Mutations in an antibody Fv against a winged helix-turn-helix regulator

This site asks a binder to handle opposite charges and nonpolar surface in a small space: two aspartates and two arginines lie in one short stretch, beside a patch of aliphatic and aromatic side chains. It belongs to a winged helix-turn-helix transcriptional regulator from Actinomadura.

Target sequence, possibly a single domain: MAQINLDGARPLYLQVADDLEAQIADGTIPRGGRVPSATQICDTYDVSRRTANEALRVLRDKGLVHGVVGRGTFVVEQDD

Starting Fv: VH: QVQLVQSGGGVVQPGRSLKLSCLASGYTITSSASNWVKQRPGRGLEWIGRISSEFGLLHYNQDFKDRFTISRDKSKNTLYLQMNSLRPEDTAVYYCARAKRLVFIDWGQGTLVTVSS VL: DIQMTQSPSTLSASVGDRVTITCKASENVYNDLSWYQQKPGKAPKLLIYGASSLHTGVPSRFSGSGSGTDFTLTISSLQPDDFATYYCGQSYDDPLTFGQGTKVEVK

All structures and changes in binding here come from computation, not measurement. Residues are numbered sequentially along each chain, not by an antibody scheme.

Initially, the heavy chain covers target Asp43, Asp46 and the nonpolar patch of Ile4, Leu12, Tyr45 and Val47, while the light chain meets target Arg49 and Arg50. Each design mutates the incumbent, the best sequence so far.

Design 1. Light-chain D93Y replaces a CDR-L3 aspartate that lies against target Arg50 and forms a salt bridge with it. Binding drops sharply, per model. No reliable pose emerges, but losing the charge pair is a plausible cause. The starting Fv remains the incumbent.

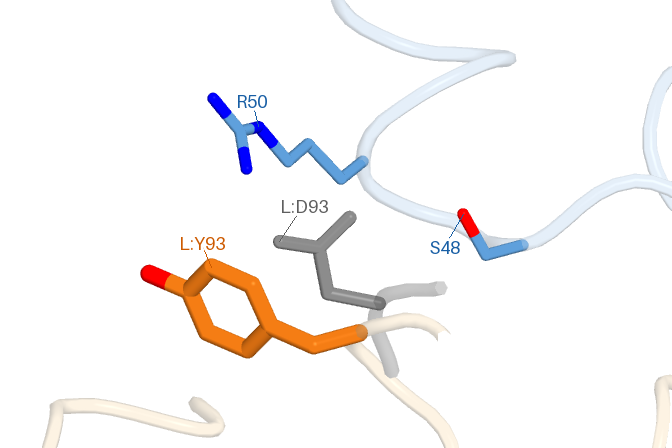
Light-chain D93Y near target Ser48 and Arg50, with the old side chain gray, the new one orange and target residues blue. Each close-up shows one of several predicted models, with close polar atoms joined by dashes; some don't hold up in repeat predictions, and the text doesn't count them.

Design 2. Light-chain D94L changes the next aspartate, which only grazes target Ser48. Predicted affinity goes down steeply, and the mutation is discarded. The complex cannot be placed with confidence, and so faint an original contact does not explain the loss.

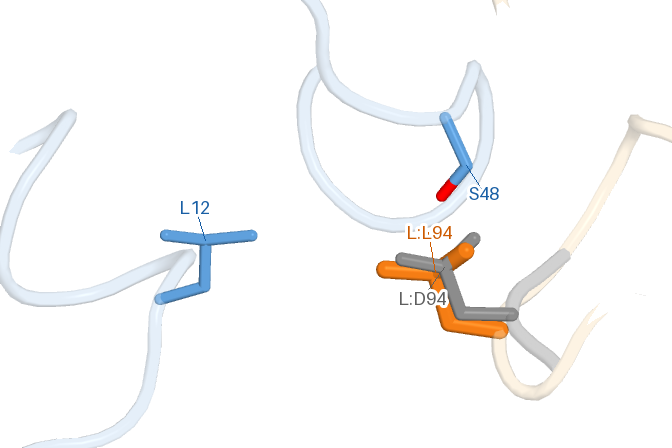
Light-chain D94L near target Leu12 and Ser48.

Design 3. Heavy-chain F55L removes a CDR-H2 ring that rests on target Tyr45. Engagement likely remains steady in the model, so the incumbent stands. Leucine also reaches Tyr45, suggesting that this contact does not need an aromatic partner.

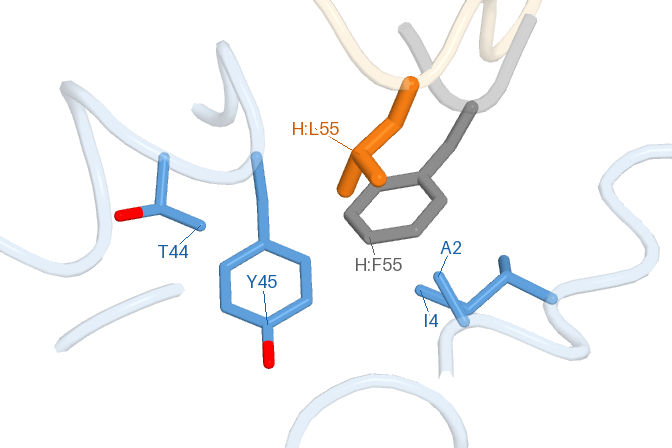
Heavy-chain F55L with target Ile4, Thr44 and Tyr45.

Design 4. Heavy-chain L57F alters a leucine touching target Ile4 and Leu12, while light-chain D93Y removes a salt bridge to target Arg50. Their predicted effect is to reduce binding, and neither is kept. The phenylalanine meets target Ile4 and Tyr45, and the tyrosine lies against target Arg50. Light-chain Glu27 and Asp32 also lose their salt bridges, so weaker charge pairing may contribute.

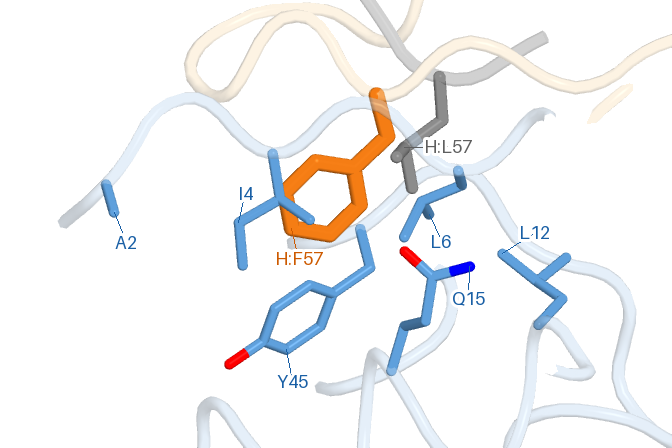
Heavy-chain L57F among target Ile4, Leu12 and Tyr45.

Design 5. Heavy-chain F55S and L102R replace residues resting on target Tyr45 and Ser48, respectively. Binding drops, per model, and the incumbent stays. The arginine keeps the Ser48 contact and hydrogen-bonds to the target Val47 backbone, but the serine finds no lasting partner, and heavy-chain Ser53 loses its hydrogen bonds to target Asp46. Either mutation could be responsible.

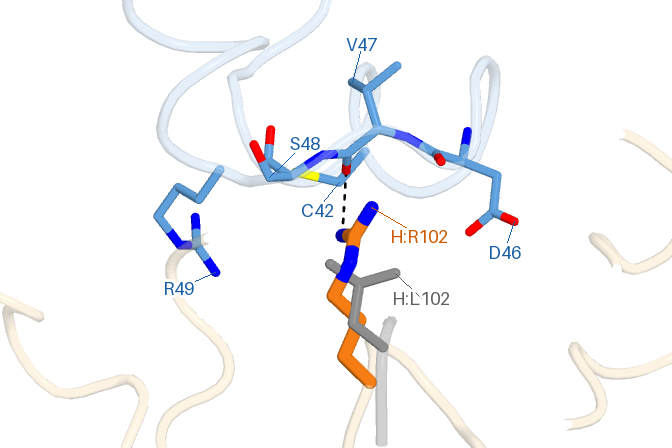
Heavy-chain L102R beside target Asp46, Val47 and Ser48.

Design 6. Heavy-chain S53K changes a serine hydrogen-bonded to target Asp46, and heavy-chain F55L changes the ring on target Tyr45. Predicted affinity goes up, and this pair becomes the incumbent. The lysine keeps the backbone hydrogen bond to Asp46, adds a salt bridge to it, and hydrogen-bonds to the target Asp43 backbone. The leucine stays on Tyr45, while light-chain Asp32 loses its bridge to target Arg49. Since F55L alone is neutral, placing a cation at this acidic spot probably supplies the gain.

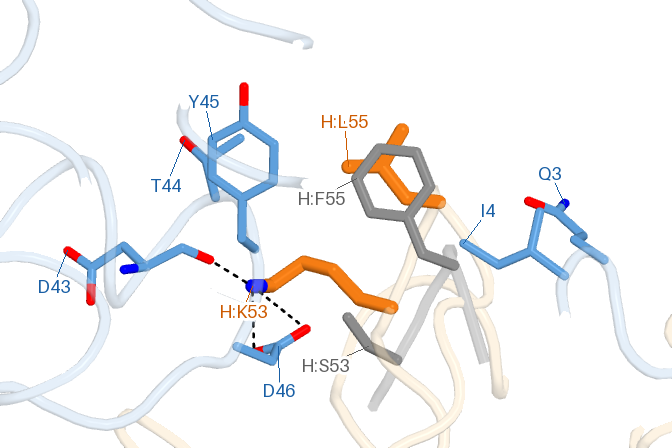
Heavy-chain S53K and F55L with target Asp43, Tyr45 and Asp46.

Design 7. Light-chain Y92L replaces a tyrosine that lies against target Arg49 and Arg50 and pairs with both through backbone hydrogen bonds. Modelled engagement fades severely, so the tyrosine stays. There is no dependable pose to inspect, though a flat ring may support the arginines better than a branched side chain.

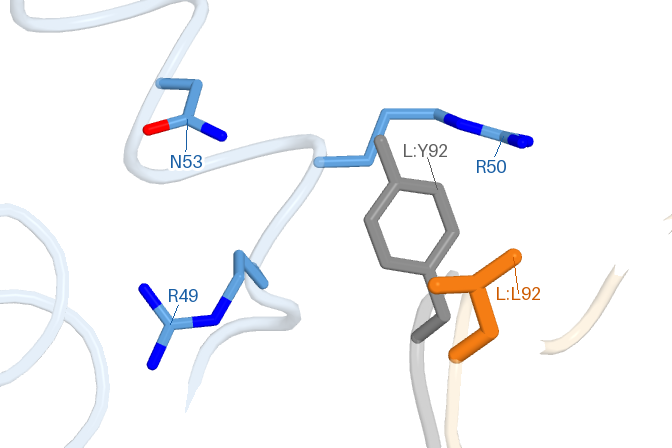
Light-chain Y92L near target Arg49, Arg50 and Asn53.

Design 8. Light-chain P95D replaces a proline with no persistent target contact. Its computed effect is to improve binding, and it joins the incumbent. The aspartate has no stable contact either, but light-chain Asp94 now settles against target Leu12 and Val47, and heavy-chain Leu102 also reaches Val47. Light-chain Tyr92 loses its backbone bond to target Arg49, and light-chain Asp93 its packing against target Arg50. Removing proline's backbone constraint may let CDR-L3 reseat.

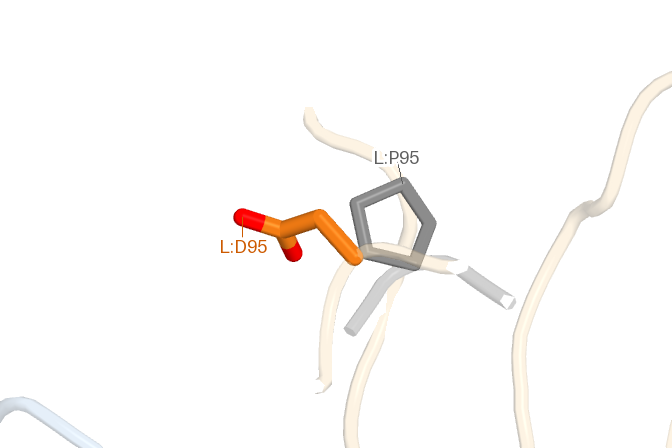
Light-chain P95D, with no target residue close enough to draw.

Design 9. Heavy-chain R101N removes a CDR-H3 salt bridge to target Asp43. Binding holds steady, per model, and the incumbent is unchanged. Asparagine only brushes Asp43, so the bridge seems to add little, as is common when water competes for the charges.

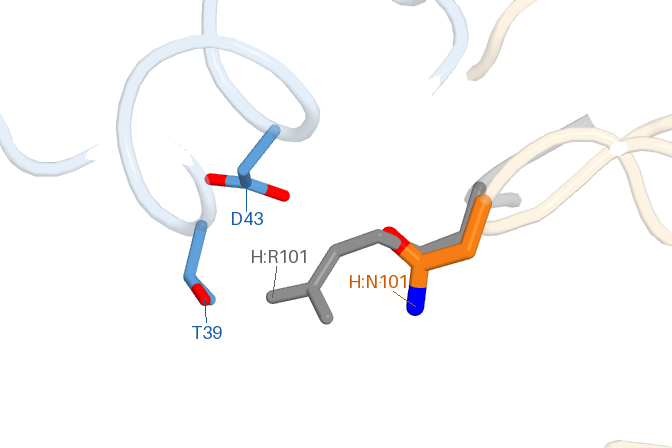
Heavy-chain R101N with target Thr39 and Asp43.

Design 10. Light-chain D94F replaces an aspartate that now touches target Leu12, Val47 and Ser48 and hydrogen-bonds to Ser48 and Thr51. Predicted affinity stays about the same, and aspartate is retained. The ring lies against target Arg50, Thr51 and Glu54, and light-chain Asp93 gains a backbone hydrogen bond to target Ser48. These contacts may offset the lost network.

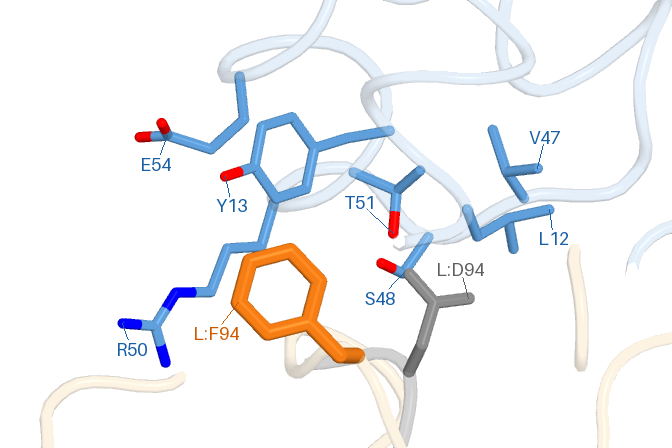
Light-chain D94F among target Ser48, Arg50, Thr51 and Glu54.

Design 11. Heavy-chain R50K changes an arginine hydrogen-bonded to the target Asp46 backbone. Engagement is expected to remain steady, leaving the incumbent in place. Lysine makes the same bond, so either cationic donor apparently serves.

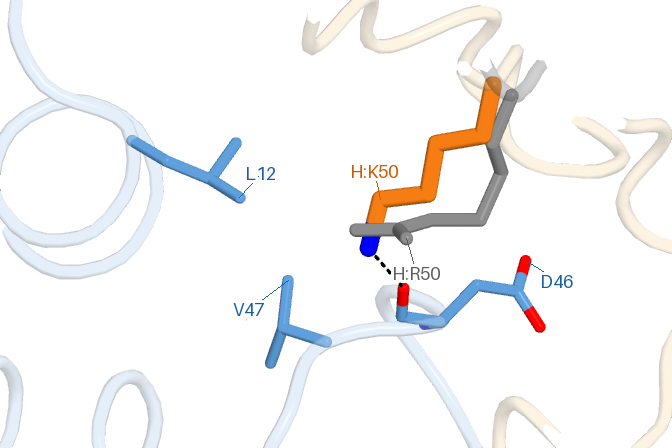
Heavy-chain R50K near target Leu12, Asp46 and Val47.

Design 12. Heavy-chain L55T alters the leucine on target Tyr45, and light-chain Y92F takes the hydroxyl from the ring against target Arg49 and Arg50. Together they reduce predicted binding and are set aside. Threonine touches target Met1, Ile4 and Tyr45, but phenylalanine loses Arg49, and light-chain Asp94 loses its backbone hydrogen bond to target Ser48. The cost cannot be assigned to one mutation.

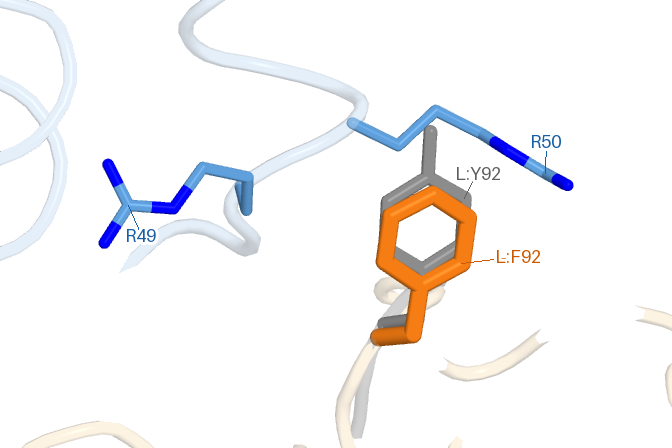
Light-chain Y92F beside target Arg49 and Arg50.

Design 13. Light-chain D94N puts an amide in place of the carboxylate bonded to target Ser48 and Thr51. Binding drops, per model, so aspartate stays. Asparagine retains only the target Leu12 contact and a backbone hydrogen bond to Ser48. It seems to give up the side-chain network without the compensation that phenylalanine finds.

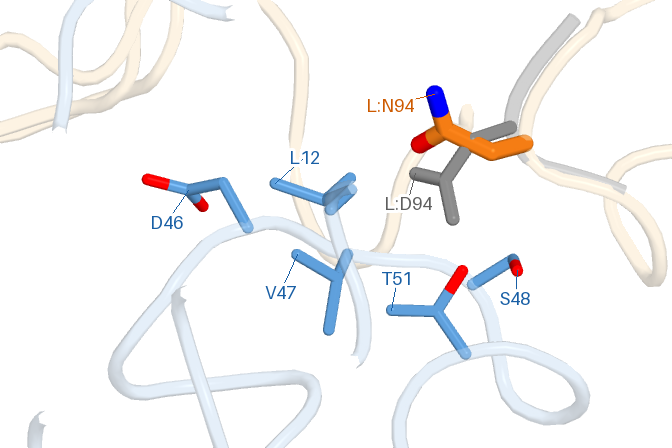
Light-chain D94N with target Leu12, Ser48 and Thr51.

Design 14. Heavy-chain L57K and L58A replace two leucines, the first seated on target Leu12 and Tyr45, the second skimming target Leu6 and Leu12. Predicted affinity goes down, and both leucines remain. Lysine scarcely reaches target Gln15, and alanine makes no lasting contact. Lost cover of the nonpolar patch is a likely reason, although neither mutation is tested alone.

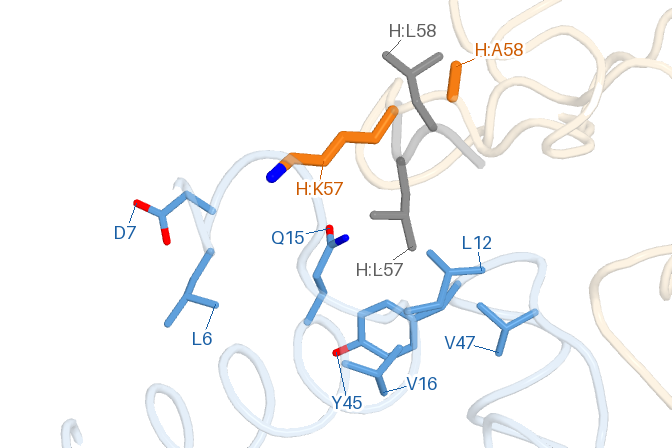
Heavy-chain L57K and L58A near target Leu6, Leu12, Gln15 and Tyr45.

Design 15. Heavy-chain A33R enlarges a CDR-H1 alanine touching target Asp46, while light-chain D94V removes the carboxylate bonded to target Ser48 and Thr51. Engagement is predicted to fade greatly, and the incumbent stands. Without a trustworthy pose, crowding by arginine and lost hydrogen bonds at valine are only possibilities.

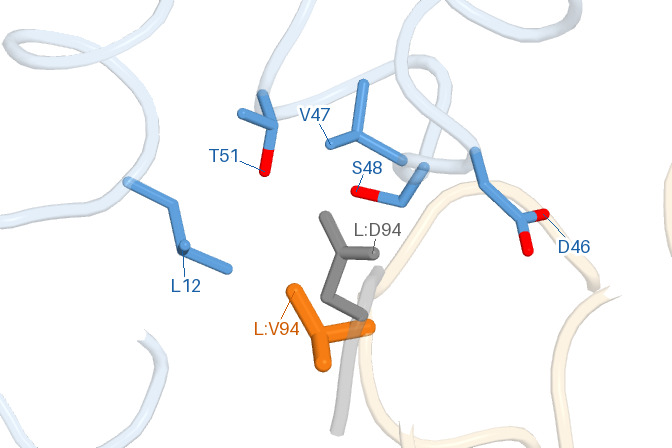
Light-chain D94V with target Val47, Ser48 and Thr51.

Design 16. Heavy-chain L57F changes the leucine on target Leu12 and Tyr45, and light-chain D93P removes a bridge to target Arg50. The computed effect is a large reduction in binding, so neither carries forward. Phenylalanine adds target Gln15 and Val16 to its contacts, while proline just grazes target Ser48. The pose shifts, and heavy-chain Lys53 loses its bond to the target Asp43 backbone. The lost charge pair and the shift may outweigh the extra packing.

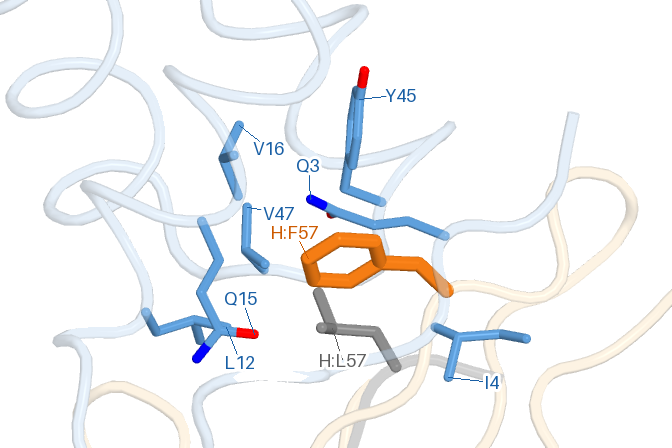
Heavy-chain L57F among target Leu12, Gln15, Val16 and Tyr45.

Design 17. Heavy-chain L58E changes a leucine skimming target Leu6 and Leu12, and light-chain D94R reverses the charge facing target Ser48 and Thr51. Binding drops, per model, and the pair is discarded. Glutamate hardly touches Leu12, while arginine lies against target Arg50 and forms a salt bridge with target Glu54. That bridge may not repay the lost hydrogen bonds, though the glutamate could also carry a cost.

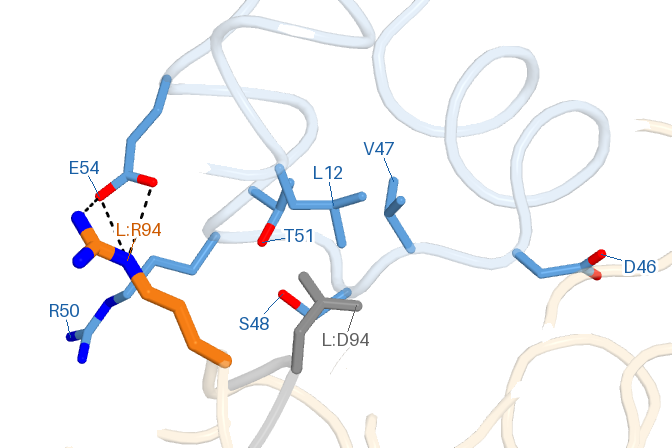
Light-chain D94R near target Ser48, Arg50 and Glu54.

Design 18. Heavy-chain S52Y enlarges a serine against target Asp46, and light-chain E27F removes a CDR-L1 salt bridge to target Arg50. Predicted affinity goes down sharply, and the incumbent stays. Tyrosine contacts target Leu12, Asp46 and Val47, but heavy-chain Lys53 loses its salt bridge and backbone bond to Asp46. Phenylalanine merely brushes target Arg50. Disrupted charge pairing on both chains may explain the loss.

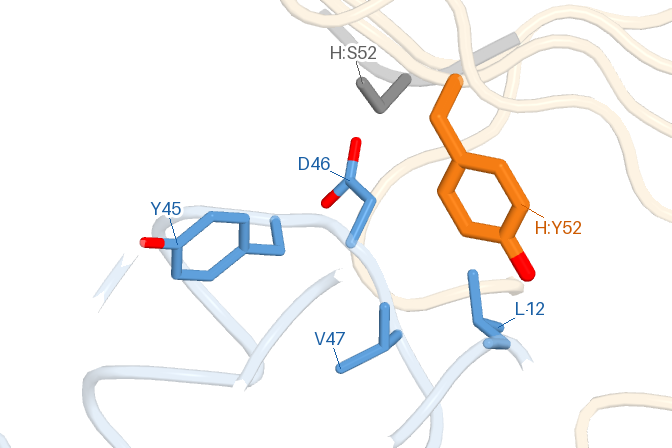
Heavy-chain S52Y with target Leu12, Asp46 and Val47.

The best overall is design 8, carrying heavy-chain S53K and F55L and light-chain P95D. It is predicted to bind far better than the start, with a confidently modelled interface.

Final Fv: VH: QVQLVQSGGGVVQPGRSLKLSCLASGYTITSSASNWVKQRPGRGLEWIGRISKELGLLHYNQDFKDRFTISRDKSKNTLYLQMNSLRPEDTAVYYCARAKRLVFIDWGQGTLVTVSS VL: DIQMTQSPSTLSASVGDRVTITCKASENVYNDLSWYQQKPGKAPKLLIYGASSLHTGVPSRFSGSGSGTDFTLTISSLQPDDFATYYCGQSYDDDLTFGQGTKVEVK

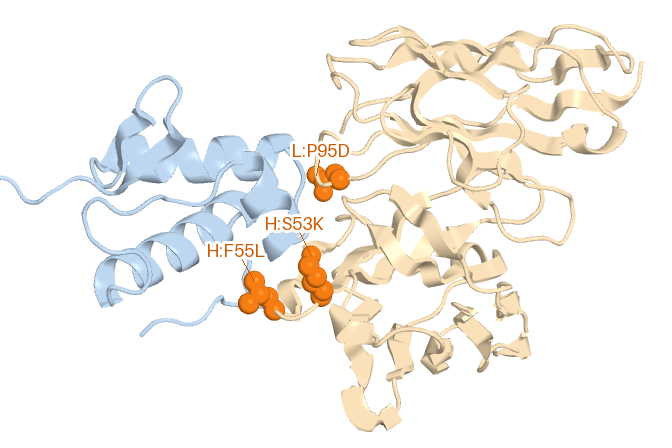
The whole final complex, with the target pale blue, the binder pale orange and side chains that differ from the start as orange spheres.

On the acidic side, the predictions favor lysine at heavy-chain 53, engaging target Asp46 and the Asp43 backbone. Small residues at heavy-chain 33 and 52 look safest, although bulky ones appear only in paired mutations. Heavy-chain 50 accepts arginine or lysine, and the salt bridge from heavy-chain 101 seems dispensable. For the nonpolar patch, the predictions favor leucine at heavy-chain 57 and leucine or phenylalanine at 55; designs with polar replacements there fare worse.

On the basic side, they favor light-chain Glu27 and Asp93 opposite target Arg50, with light-chain Tyr92 against both target arginines. Aspartate is preferred to proline at light-chain 95, apparently through its effect on neighbors. Light-chain 94 suits aspartate, bonded to target Ser48 and Thr51, and tolerates phenylalanine, whereas designs with asparagine, leucine, valine or arginine there lose predicted affinity. The main things to avoid are removing the acids around target Arg50, losing the light-chain Tyr92 ring and displacing heavy-chain Lys53.